# Designing an antibody Fv against ribosomal protein S25e

The target is 30S ribosomal protein S25e from Candidatus Bathyarchaeota archaeon.

Target sequence: MSQGPREKKVGAIEIPDPNSKEVMGALKSMKAITPTAVAAQFNLKVSAAKKMLEELESQNKIKLEASSSNLKVYSLVSS

Starting heavy and light chains, each numbered sequentially: VH: EVQLVESGGGLIQPGGSLRLSCVVSGFTVSKKGVSWIRQAPGKGLEWVSVILTRDNIYYADSVKGRFTISRDSSQNTLYLQMNSLRAEDTAVYYCARDGQGFDAWGQGTLVTVSS VL: DIQMTQSPSPLSASVGDRVTITCQASQDVFVFLNWYQQKPGKAPKLLIHDAKNLHAGVPSRFSGSGSGTDFTFTISSLQPEDIATYYCQQSFDKVLTFGGGTKVEIK

Nothing was measured in a lab: every structure and every verdict comes from computational prediction.

## 1. Heavy Q100->W + light F32->E + light D50->Y + light F92->W

Heavy Q100 grazes target N60 and V77, and light D50 brushes V77. Light F32 rests against target M24 and K61. Light F92 lies against target N19 and M24, with backbone hydrogen bonds to N19 and K61. Does this mutant bind more or less avidly than its parent, the starting design?

Far less avidly, by prediction, so the parent stays. The model cannot place the mutant reliably. A carboxylate beside the greasy target M24 could be costly, as could three bulkier rings, but no single substitution can be blamed.

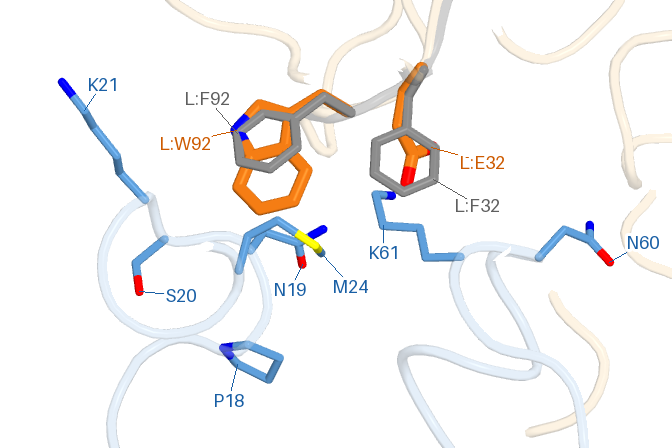
Light F92->W and F32->E overlaid on the parent's pose near target N19, M24 and K61, with old side chains gray, new ones orange and target residues blue. Throughout, dashed lines are the polar contacts of just the one model drawn; the description keeps to bonds found in a majority of the models.

## 2. Heavy L52->V

Heavy L52, in CDR-H2, leans on S58 in a target helix. Does the mutant bind less well than the parent?

Yes, it is predicted to bind far less well, and it is dropped. No dependable pose emerges. Valine is shorter and branches close to the backbone, so it may fail to reach the helix.

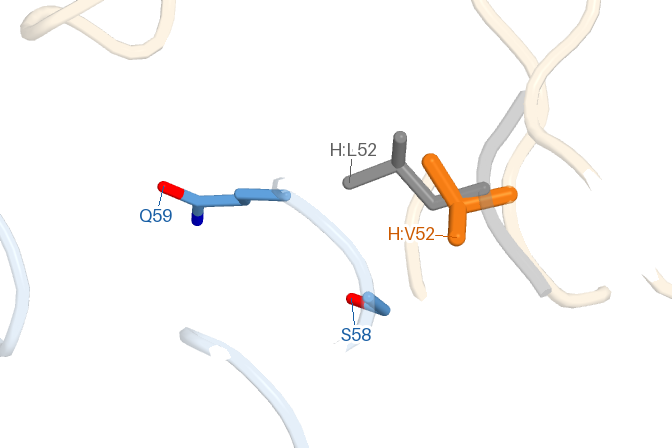
Heavy L52->V overlaid on the parent's pose, with target S58 and Q59.

## 3. Heavy R54->S

Heavy R54, also in CDR-H2, lies against target E54 and forms a salt bridge with it. Is this substitution positive, negative or null for affinity?

Positive, the model says, and the mutant becomes the parent. Heavy S54 hydrogen-bonds to target E55 and S58, and heavy N56 gains a bond to E55. Short polar side chains seem to suit this helix better than a long, flexible arginine, even at the cost of a salt bridge.

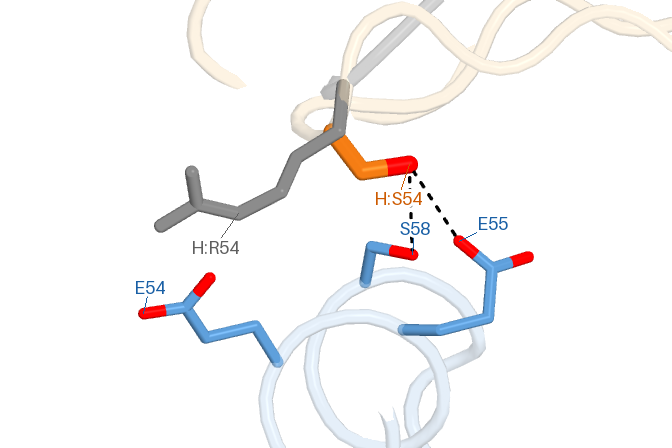
Heavy R54->S with target E54, E55 and S58.

## 4. Heavy T53->S + heavy Y58->F + light S91->N + light F92->Y

Heavy T53 skims target S58, and heavy Y58 hydrogen-bonds to target E55. Light S91 and F92 both bond to target K61 through backbone, and F92 also meets N19 and M24. Keep or toss?

Toss: predicted binding worsens sharply, and the mutant's placement is uncertain. Phenylalanine lacks the hydroxyl that heavy Y58 offers target E55, but any of the four substitutions could be responsible.

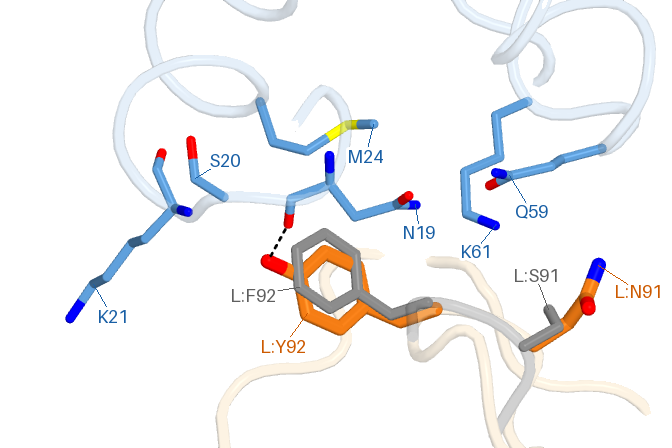
Light F92->Y and S91->N with target N19, M24, Q59 and K61.

## 5. Light F92->Q

Light F92, in CDR-L3, sets its ring against target N19 and M24 and makes backbone bonds to N19 and K61. With glutamine there, how would affinity compare?

It is predicted to be comparable, so the parent stays. Light Q92 keeps both backbone bonds and adds one to the backbone of target N19. Light K94 gains a salt bridge with target D17, while light F30 loses touch with K21. The new polar contacts may offset the lost ring.

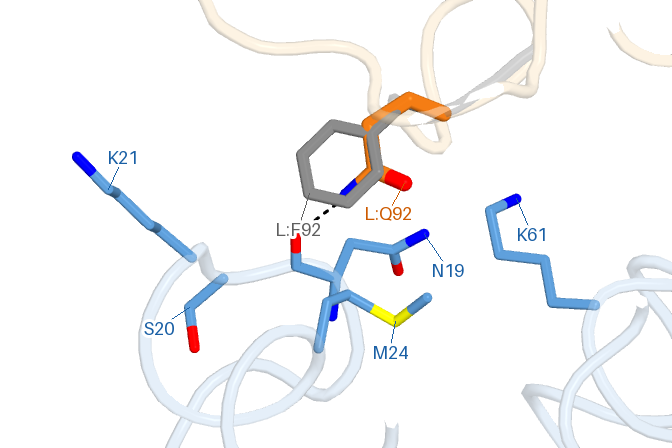
Light F92->Q with target N19, K21, M24 and K61.

## 6. Heavy L52->F + light F30->A

Heavy L52 touches target S58. Light F30, in CDR-L1, spreads across K21, M24 and K28 on another target helix. Is binding more or less avid?

Less avid in the model, and the pair is discarded. Heavy F52 reaches target Q59, but light A30 has no lasting contact. Heavy Y58 loses its bond to target E55, and light F92 its packing against N19 and bond to K61, although light K94 pairs with D17. Removing the light F30 ring is a plausible cause, though it is not isolated.

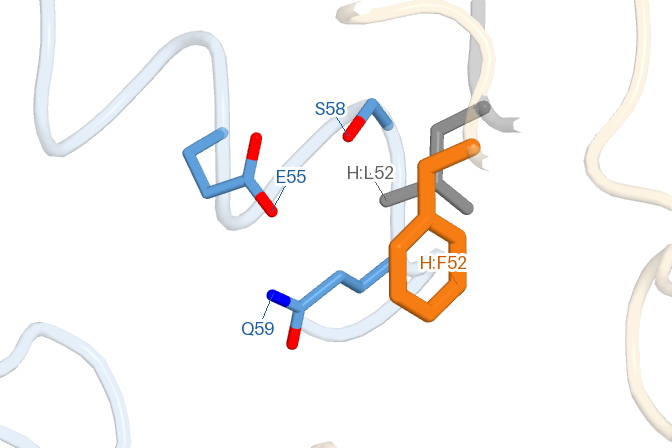
Heavy L52->F with target E55, S58 and Q59.

## 7. Heavy L52->Y

Heavy L52 still sits against target S58. Does tyrosine here bind less well?

No, it is predicted to bind better, and this is the new parent. Heavy Y52 rests against target Q59, while light F30 picks up G25 and light K94 picks up N19. Given the valine result, reach probably matters here. Phenylalanine also reached Q59, but came with a second substitution, so the value of the hydroxyl is unknown.

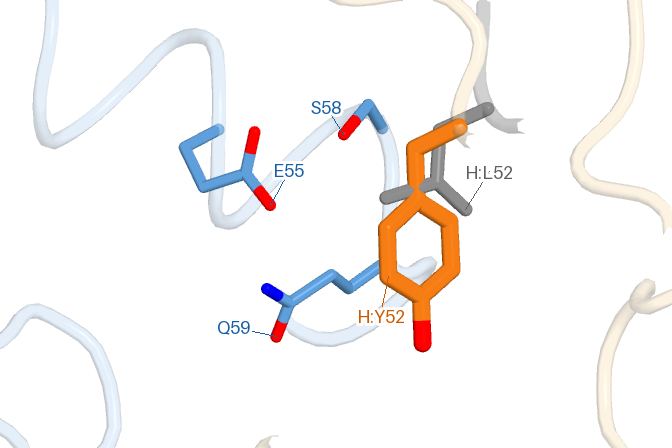
Heavy L52->Y with target E55, S58 and Q59.

## 8. Light F32->H

Light F32, in CDR-L1, contacts both target M24 and K61. Is histidine positive, negative or null for affinity?

Negative, by prediction, so phenylalanine stays. Light H32 holds on to target K61 but lets go of M24. A smaller, more polar ring is probably a poorer partner for methionine, which would also fit the loss in the mutant carrying light E32.

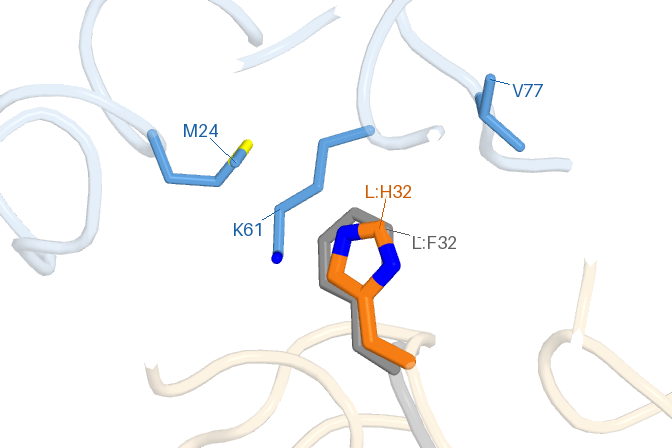
Light F32->H with target M24, K61 and V77.

## 9. Light D93->Y

Light D93, in CDR-L3, makes no persistent contact with the target. Keep or toss?

Toss, as computed binding is far worse. Light Y93 only brushes target N19. Light F92 trades its backbone bond to target K61 for packing, light F30 loses G25, and heavy Q100 settles against N60. These shifts hardly explain so large a drop; perhaps the aspartate helps shape its own loop.

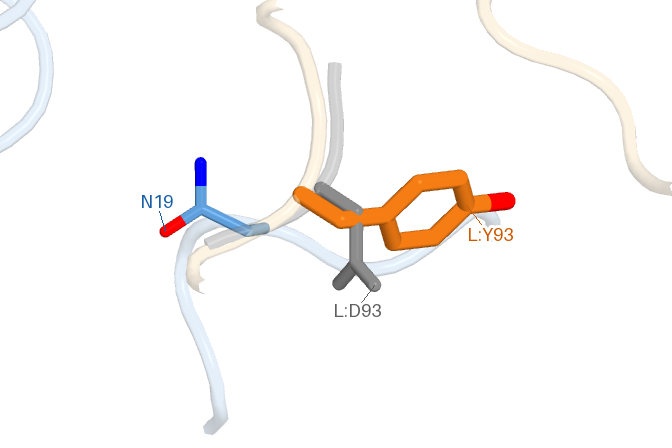
Light D93->Y with target N19.

## 10. Heavy N56->S + light N53->K

Heavy N56 lies against target E55 and hydrogen-bonds to it. Light N53, in CDR-L2, has no regular target partner. How would this mutant's affinity compare with the parent's?

Predicted affinity is higher, and both substitutions carry forward. Heavy S56 keeps the bond to target E55, and heavy S54 regains one to S58. Light K53 bonds to the backbone of target V77. Lysine's length plausibly brings that loop within reach, but the credit belongs to the pair.

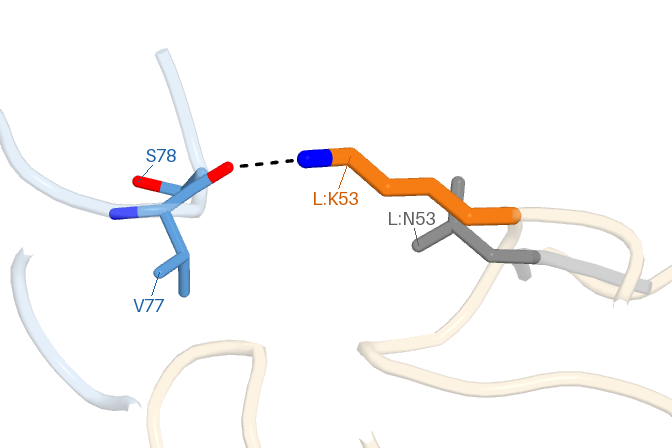
Light N53->K with target V77 and S78.

## 11. Light D28->S + light F30->V

Light D28 grazes target K21, while light F30 covers K21, M24, G25 and K28. Does the mutant bind more or less avidly?

Far less avidly, the model predicts, and the parent stands. No trustworthy pose is found. Valine probably cannot span that stretch of helix, and losing a negative charge near target lysines may also hurt.

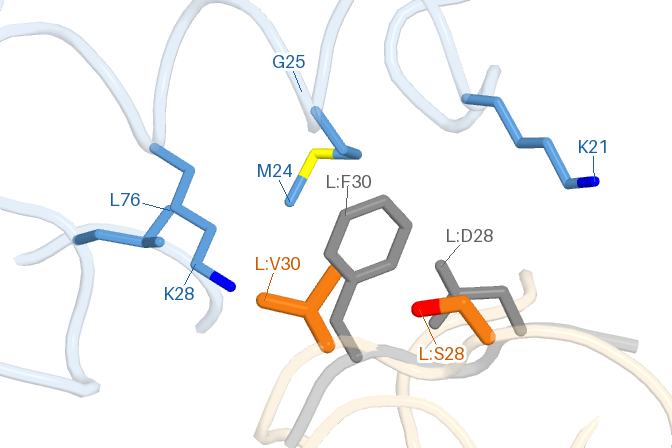
Light F30->V and D28->S with target K21, M24, G25 and K28.

## 12. Light S91->T

Light S91, in CDR-L3, makes a backbone hydrogen bond to target K61. Does threonine bind less well?

No, about as well by prediction, and serine stays for now. Light T91 makes the same bond, which seems indifferent to an added methyl group.

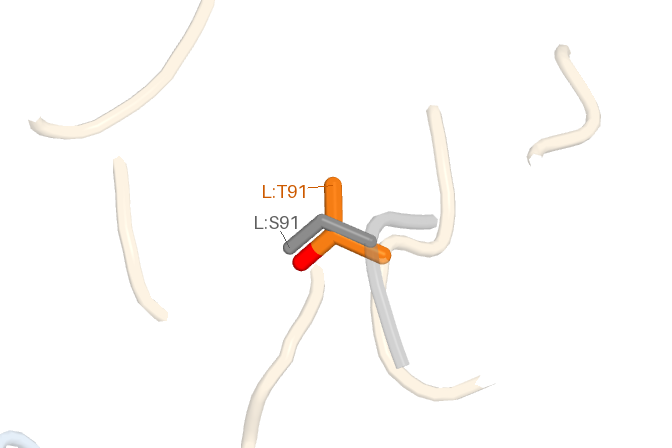
Light S91->T, with no target residue near enough to draw.

## 13. Heavy S54->G + light D28->R + light F30->L + light S91->R

Heavy S54 bonds to target E55 and S58. Light D28 skims target K21, light F30 spans K21, M24, G25 and K28, and light S91 bonds to K61. Is the set positive, negative or null?

Strongly negative in the model, so it is dropped. Heavy G54 loses both bonds, light L30 retains only target K28, and light R28 sits faintly against that like-charged lysine. Heavy Y52 loses target S58, and heavy D98 its bond to N60. Light R91 keeps K61 and adds bonds to the backbone of target Q59 and N60, and heavy Q100 meets N60. The losses apparently outweigh these gains.

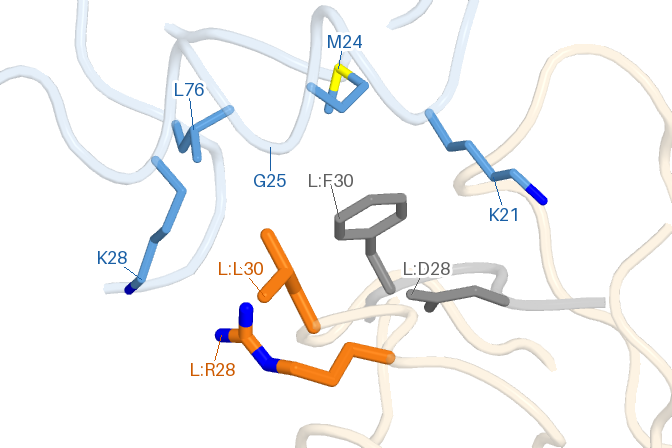
Light F30->L and D28->R with target K21, M24, G25 and K28.

## 14. Heavy K32->H + heavy D98->V + light S91->K + light K94->T

Heavy K32 has no stable target contact. Heavy D98 and light S91 make backbone bonds to target N60 and K61, respectively. Light K94 touches target N19 and forms a salt bridge with D17. Keep or toss?

Keep: predicted binding improves, and all four enter the parent. Light K91 retains the bond to target K61 and adds one to the backbone of N60. Light T94 stays against target N19, and light D50 gains V77. Heavy H32 remains uninvolved, V98 merely brushes target N60, and Y58 and G99 lose their bonds to target E55 and N60. Light K91 may help, but arginine made similar bonds in a losing mutant, so the cause is unresolved.

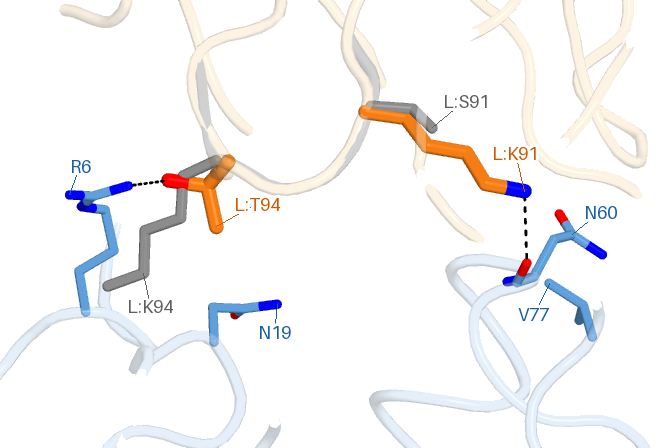
Light S91->K and K94->T, with the old binder overlaid on the new pose, near target N19 and N60.

## 15. Heavy G99->I

Heavy G99, in CDR-H3, now just grazes target N60. With isoleucine there, how would affinity compare?

It is roughly unchanged in the prediction, so glycine stays. Heavy I99 touches target N60 just as faintly, suggesting the added bulk finds little to grip.

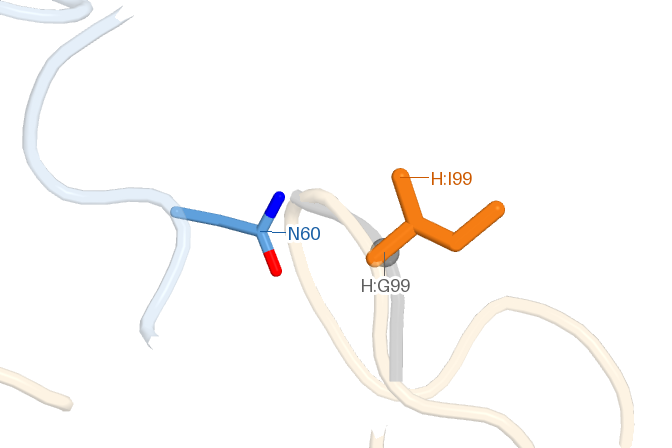
Heavy G99->I with target N60.

## What does this target want from a binder?

The best design is mutant 14, predicted to bind far better than the start and with a confidently modelled interface. It carries heavy K32->H + L52->Y + R54->S + N56->S + D98->V and light N53->K + S91->K + K94->T.

Final sequences: VH: EVQLVESGGGLIQPGGSLRLSCVVSGFTVSKHGVSWIRQAPGKGLEWVSVIYTSDSIYYADSVKGRFTISRDSSQNTLYLQMNSLRAEDTAVYYCARVGQGFDAWGQGTLVTVSS VL: DIQMTQSPSPLSASVGDRVTITCQASQDVFVFLNWYQQKPGKAPKLLIHDAKKLHAGVPSRFSGSGSGTDFTFTISSLQPEDIATYYCQQKFDTVLTFGGGTKVEIK

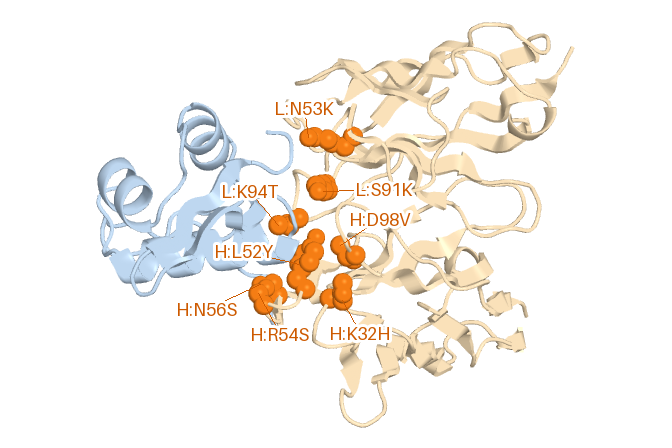
The final complex, with the target pale blue, the binder pale orange and side chains that differ from the start as orange spheres.

The predictions favor phenylalanines at light 30 and 32, the first across the target helix from K21 to K28 and the second against target M24, K61 and V77. On the helix bearing target E55, S58 and Q59, they favor tyrosine at heavy 52 beside small hydrogen-bonding side chains at heavy 54 and 56.

Light 91 and 92 hold target K61 through backbone bonds and allow some variety: serine or threonine at 91, phenylalanine or glutamine at 92. Lysines at light 53 and 91 reach the target loops around S78 and N60, though each arrived with other substitutions.

The predictions argue against valine at heavy 52, histidine at light 32 and tyrosine at light 93. Every mutant that shrinks light F30 also fares worse, though that change is never tested alone. Salt bridges to target E54 and D17 appear dispensable.